# Reading a nanobody's interface with an anti-anti-sigma factor

We start with a 121-residue nanobody that has no reliably predicted way of sitting on its target, the anti-anti-sigma regulatory factor of Cyanobium gracile. Every structure and binding verdict here comes from computation, not experiment.

Target: MIHPSGILDEVSGRALLGEVCQALSAGEERVVIACEGITFMDSNGFSALVRCLKKVREAGHRLSLQSPGPQMKMVLEMTGTDKIFEVV

Starting nanobody: EVQLVESGGGTVQPGGSLRLSCEVSGTLSSILAKGWDRQAPGKQRELVATIFIDGLINYADSVKGRFAISRDKDKNTVYLEMNNLKPEDTAVYYCDVRQFFFRTNRKYRSWGQGTQVTVSS

Predicted complex (target, then binder):
Amino acid sequence: MIHPSGILDEVSGRALLGEVCQALSAGEERVVIACEGITFMDSNGFSALVRCLKKVREAGHRLSLQSPGPQMKMVLEMTGTDKIFEVV
Amino acid sequence: EVQLVESGGGTVQPGGSLRLSCEVSGTLSSILAKGWDRQAPGKQRELVATIFIDGLINYADSVKGRFAISRDKDKNTVYLEMNNLKPEDTAVYYCDVRQFFFRTNRKYRSWGQGTQVTVSS
């Protein structure tokens, strides 16, 4: 399970993508991002989440977002990605 | 303000093809997703295809394998290639743009006036 914290932006988003790729290389079939520690997400952070999903799907695996906060939920719902991301 | 101009609609026979275009102009900041909705007479508007800022694409199940969404990387133009059209694809097709302003948590969803696609048997 991956635990990003603070602001999800360009820098932390690249780090998050790196951790996802590492989990996939280690053979994880379900990658879980624990979102409770994310206090704010900008457009680069959202882009990073989408890139994470693309990478996990390309590997034939599943990505789950655990406990997204109110802002993240609003963005997911507005974009329609709440129907694409598995939220737990 | 976002301005959306759809084109490419028309009447075709079943099995035919059409290519829709949408030119997006105006204030284009904070666009997270672009795509196509459709609304048939007496039905609710439904999402058809979406392309996200990082190139992830999602299709409605009813069009998967028949429709292809794409974009011009250098322009704010979105395309929908529709193949093997069926009478149930008859609808007004709307270009759809979704913006989120993260600084203010404001969200906007914009549609054009739509372009008619008619698949007549």

Numbering runs sequentially along each chain, without an antibody scheme. Each round makes one substitution in the nanobody, working from the best design so far.

## Round 1: D54W

Does D54W weaken or strengthen predicted binding?

Result: It weakens it. A small acidic side chain in CDR2 becomes a bulky aromatic one. Neither version docks convincingly, so contacts cannot tell us why.

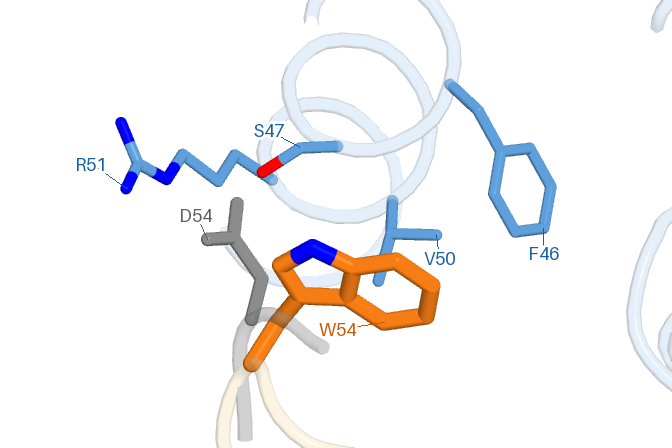
D54W is shown with the old side chain in gray, the new in orange, and target Phe46, Ser47, Val50 and Arg51 in blue. Dashes in these pictures mark polar contacts in a single prediction; the description keeps to bonds found in a majority of the models.

## Round 2: L56I

Is the L56I variant predicted to outperform the best design so far?

Result: No, it underperforms. This CDR2 side chain keeps its size and hydrophobicity but branches closer to the backbone. The nanobody's placement stays uncertain.

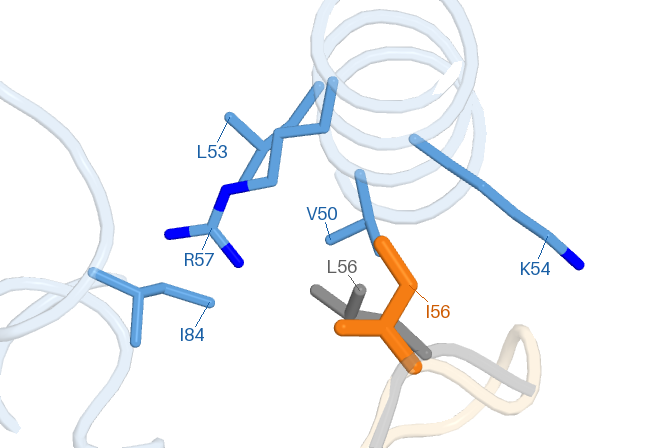
L56I is shown with target Val50, Leu53, Lys54 and Ile84.

## Round 3: F102L

What does F102L do to predicted affinity?

Result: It lowers it. CDR3 trades a flat ring for a smaller aliphatic group, and there is no dependable interface to inspect before or after.

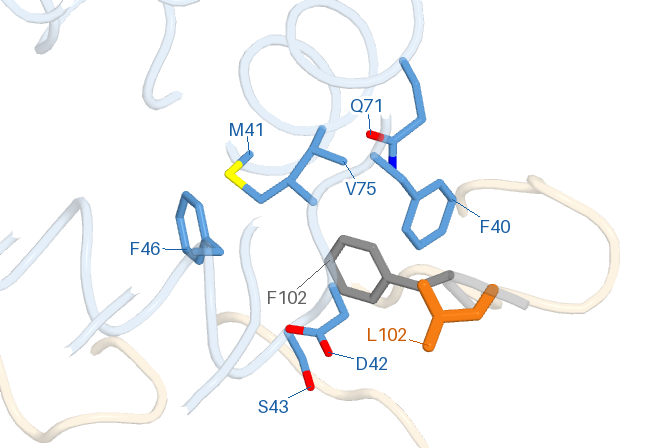
F102L is shown with target Asp42, Ser43, Phe46 and Val75.

## Round 4: F102I

Would we expect better or worse binding after F102I?

Result: Worse. Isoleucine, like leucine, fails to stand in for phenylalanine. Hydrophobicity alone may not be enough here, though the docking remains unresolved.

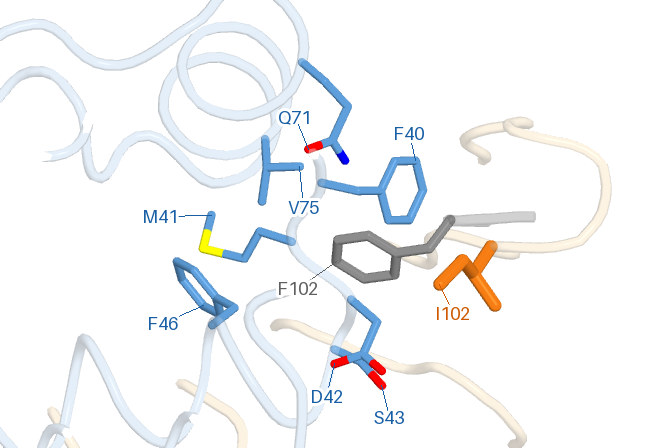
F102I is shown with target Asp42, Ser43, Phe46 and Val75.

## Round 5: N58G

How does N58G look for modelled binding?

Result: Poor; binding deteriorates. Glycine removes a polar CDR2 side chain and loosens the backbone, but without a settled pose we cannot say which matters.

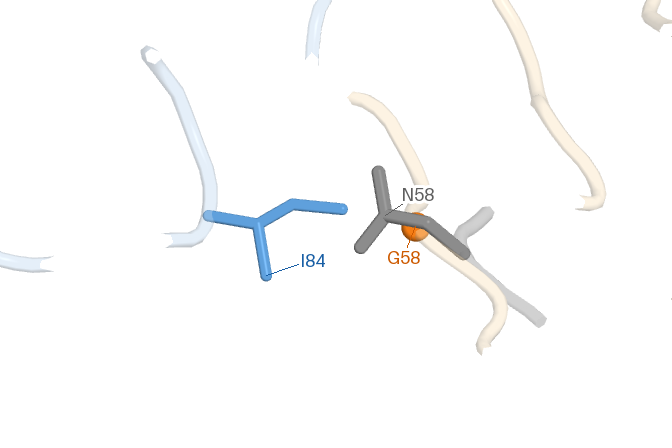
N58G is shown with target Ile84.

## Round 6: L56V

Does L56V strengthen or weaken computed binding?

Result: It weakens it, and the pose is still undefined. Valine and isoleucine both branch at the beta carbon, hinting that this CDR2 position prefers leucine's shape.

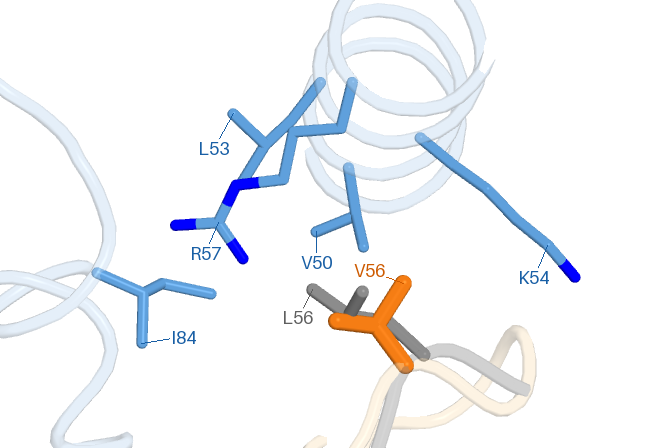
L56V is shown with target Val50, Leu53, Lys54 and Ile84.

## Round 7: F100L

Should the F100L variant outperform the best design so far?

Result: No, it is predicted to fall short. Another CDR3 ring gives way to leucine, with no trustworthy contacts to explain the loss.

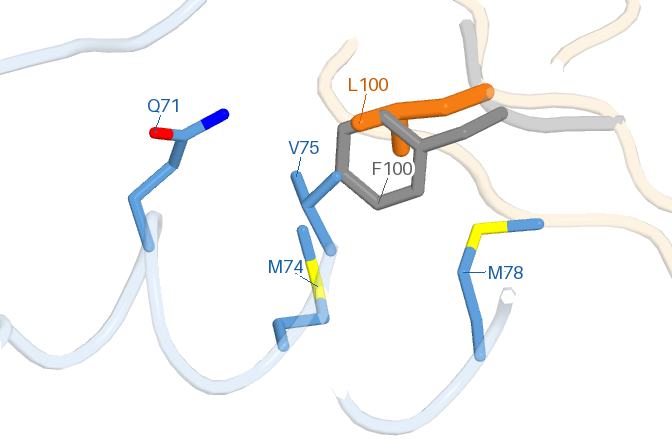
F100L is shown with target Met74, Val75 and Met78.

## Round 8: F52P

What does F52P do to modelled affinity?

Result: It lowers it. Proline removes an aromatic ring and constrains the CDR2 backbone. The binding arrangement is still unclear, and so is the cause.

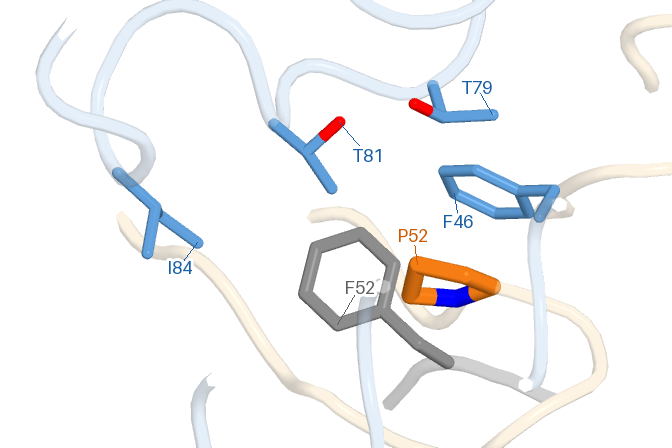
F52P is shown with target Phe46, Thr79, Thr81 and Ile84.

## Round 9: F102Q

Is binding predicted to be better or worse after F102Q?

Result: Worse, again without reliable docking. A polar replacement loses just as the aliphatic ones do, suggesting that the CDR3 ring itself is useful.

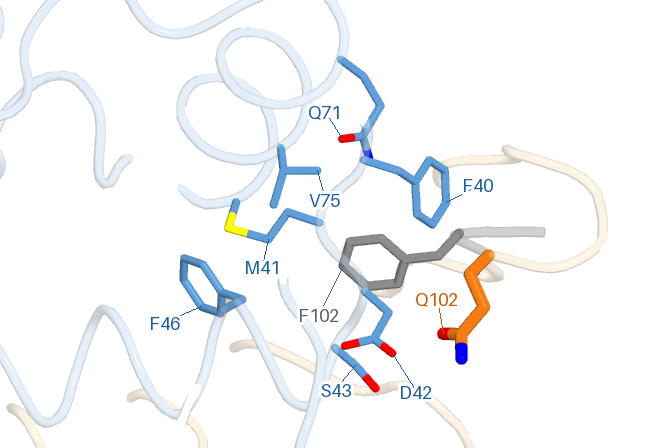
F102Q is shown with target Asp42, Ser43, Phe46 and Val75.

## Round 10: R98V

How does R98V look for predicted binding?

Result: Unfavorable; binding declines. Valine gives up arginine's reach, charge and hydrogen-bond donors in CDR3. Neither model is firm enough to separate these effects, so we still hold the starting design.

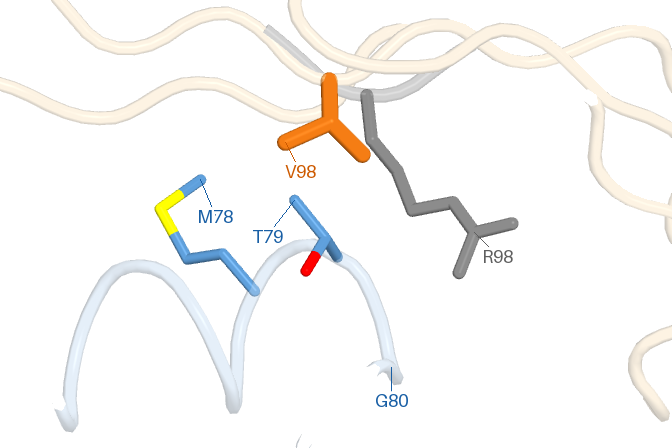
R98V is shown with target Met78, Thr79 and Gly80.

## Round 11: G55Q

Does G55Q weaken or strengthen modelled binding?

Result: It strengthens it, and we carry G55Q forward. The nanobody now adopts a credible pose, with Gln55 in CDR2 just grazing target Lys54. So faint a contact hardly explains the gain; replacing flexible glycine may instead steady the loop.

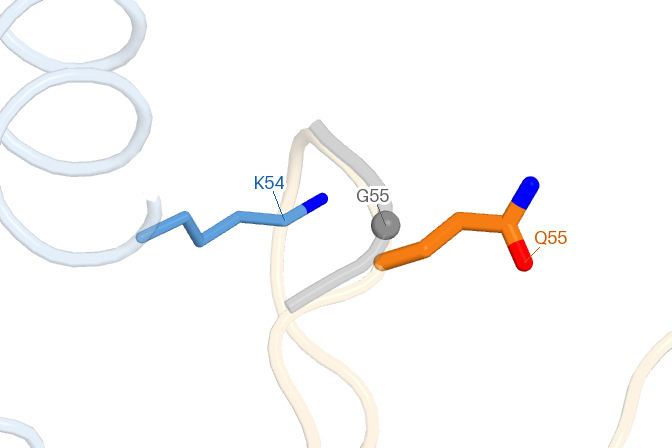
G55Q is shown with target Lys54.

## Round 12: N58W

Is the N58W variant expected to beat the best design so far?

Result: No, it underperforms. Asn58 in CDR2 rests against target Ile84, and with tryptophan the pose becomes unreliable. The large ring may be hard to accommodate in this version of the loop.

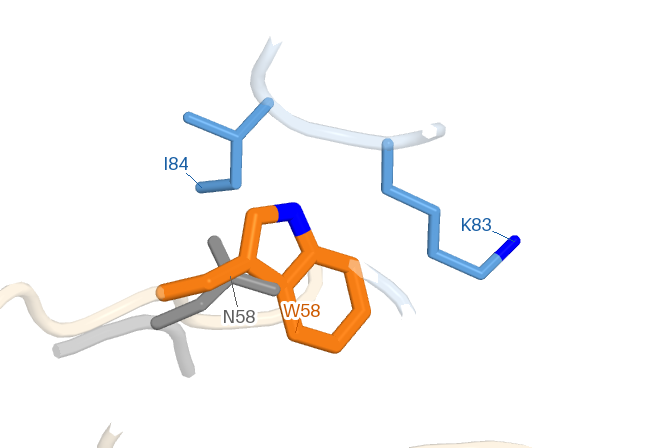
N58W is shown with target Lys83 and Ile84.

## Round 13: Q99E

What does Q99E do to computed affinity?

Result: It lowers it. Gln99 in CDR3 only brushes target Met78, yet glutamate unsettles the docking. The shapes are nearly identical, so the new charge or the lost amide may be responsible.

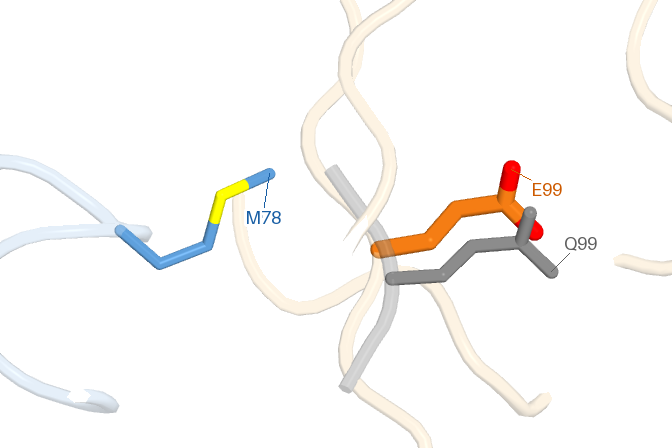
Q99E is shown with target Met78.

## Round 14: I53P

Would we expect better or worse binding after I53P?

Result: Much worse. Ile53 in CDR2 lies against target Phe46 and Ser47, whereas the proline variant has no dependable placement. Proline probably sacrifices that packing and may also distort the loop.

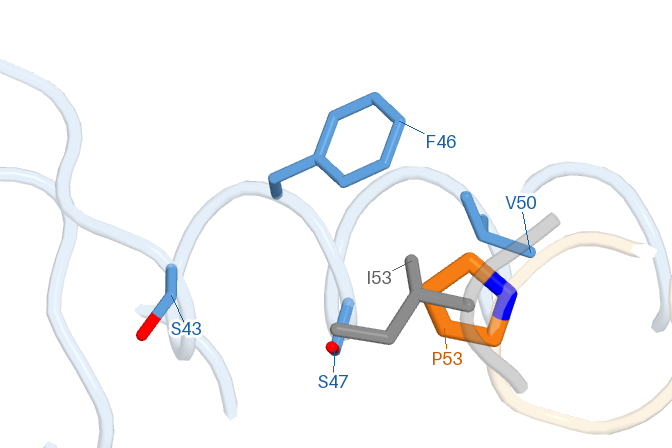
I53P is shown with target Phe46, Ser47 and Val50.

## Round 15: Q99L

How does Q99L look for modelled binding?

Result: Very poor; binding deteriorates sharply and the pose is lost. Leucine might seem suited to target Met78, which Gln99 skims. That light contact explains little, but both replacements remove the amide, which may support CDR3's shape.

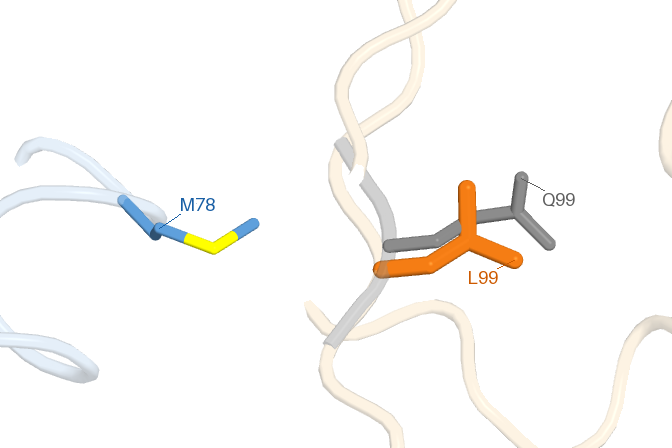
Q99L is shown with target Met78.

## Round 16: L56I

With Gln55 present, does L56I weaken or strengthen predicted binding?

Result: It weakens it greatly. Leu56 nestles among target Val50, Leu53, Lys54 and Ile84, a largely hydrophobic patch, and isoleucine leaves the docking in doubt. As in rounds 2 and 6, branching near the backbone seems a poor fit.

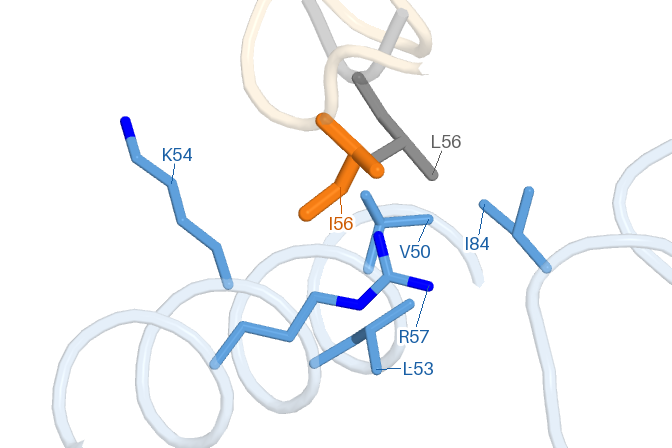
L56I is shown with target Val50, Leu53, Lys54 and Ile84.

## Round 17: F52N

Is the F52N variant predicted to outperform the best design so far?

Result: Yes, it does, and F52N joins G55Q. Phe52 in CDR2 leans on target Thr79, Thr81 and Ile84; Asn52 instead hydrogen-bonds to the backbone of Thr79. A small amide can satisfy a backbone group as neither phenylalanine nor proline can, which may explain the gain.

The surroundings shift too. Nanobody Ala33 meets target Thr79, Asp54 exchanges its hydrogen bond to target Ser47 for packing against Val50, and Arg98 gains a hydrogen bond to the backbone of target Glu77. Nanobody Leu32 and Ile53 both leave target Phe46.

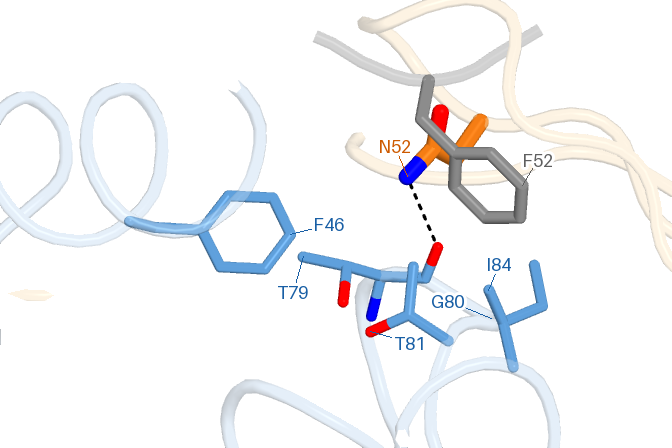
F52N is shown with target Phe46, Thr79, Thr81 and Ile84.

## Round 18: R98W

What does R98W do to predicted affinity?

Result: It lowers it sharply. Arg98 in CDR3 bonds to the backbone of target Glu77 and lies along Met78; with tryptophan, no convincing pose remains. Like valine, it probably cannot reproduce arginine's long, flexible stem and polar tip.

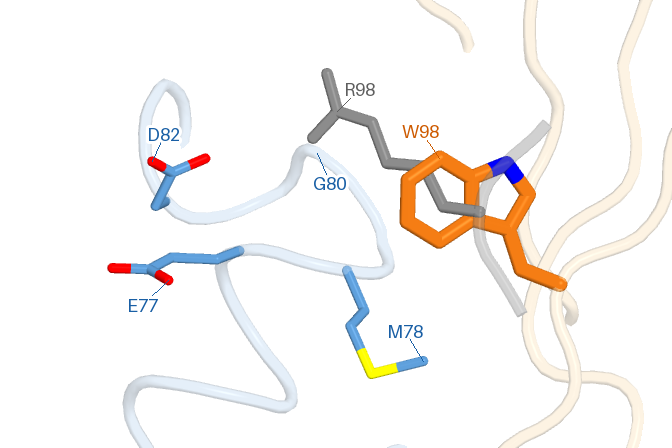
R98W is shown with target Glu77, Met78 and Gly80.

## Round 19: N58W

With Asn52 present, is modelled binding better or worse after N58W?

Result: Better, and we keep it. Asn58 contacts target Ile84, while the broad Trp58 ring covers both Lys83 and Ile84. Nanobody framework residue Leu47 also reaches target Lys83, and Phe102 meets target Phe46, though Asn105 loses touch with target Met74.

The same substitution loses in round 12, and the only difference is F52N. Removing Phe52, which also touches target Ile84, plausibly makes room for tryptophan.

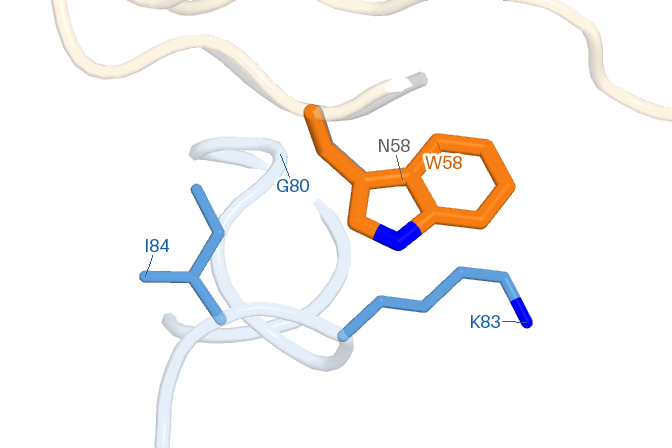
N58W is shown with target Gly80, Lys83 and Ile84.

## What this target wants

The best design overall carries F52N, G55Q and N58W. It has a confidently modelled interface and is predicted to bind far better than the start.

Final nanobody: EVQLVESGGGTVQPGGSLRLSCEVSGTLSSILAKGWDRQAPGKQRELVATINIDQLIWYADSVKGRFAISRDKDKNTVYLEMNNLKPEDTAVYYCDVRQFFFRTNRKYRSWGQGTQVTVSS

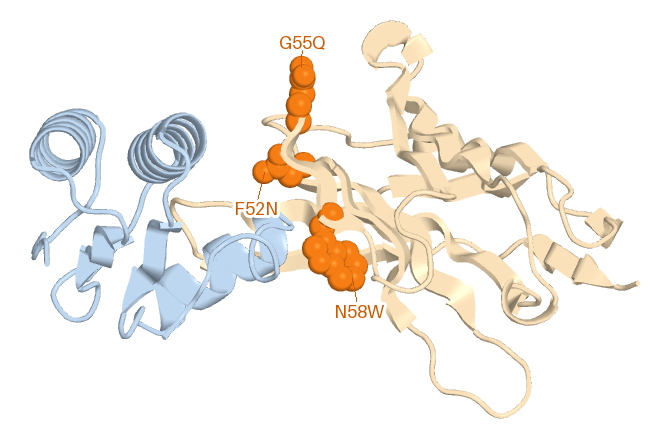
The final complex shows the target in pale blue, the nanobody in pale orange and the substituted side chains as orange spheres.

The predictions favor hydrophobic cover for the target's helical surface. In CDR3, Phe100 lies over target Met74, Val75 and Met78, while Phe102 meets target Asp42, Ser43, Phe46 and Val75. In CDR2, Leu56 and Asp54 rest against target Val50. Nearby, Trp58 covers the target's loop residues Lys83 and Ile84, helped at Lys83 by framework Leu47.

They also favor well-placed polar groups: a small amide at nanobody position 52 for the backbone of target Thr79, and arginine at 98 for that of Glu77. Nanobody Lys107 forms a salt bridge with target Glu77, Asn105 hydrogen-bonds to target Gln71, and Leu32 and Ala33 in CDR1 flank target Thr79, though no round tests these residues. Glutamine is preferred at nanobody positions 55 and 99 despite little direct contact.

In the nanobody, the predictions argue against losing the rings at 100 and 102, beta-branching at 56, proline at 52 or 53, glycine at 58, and tryptophan at 54 or 98, though several of these are tried only before the pose settles. They favor tryptophan at 58 only once Phe52 has given way to asparagine, so a bulky side chain is best judged together with its neighbors.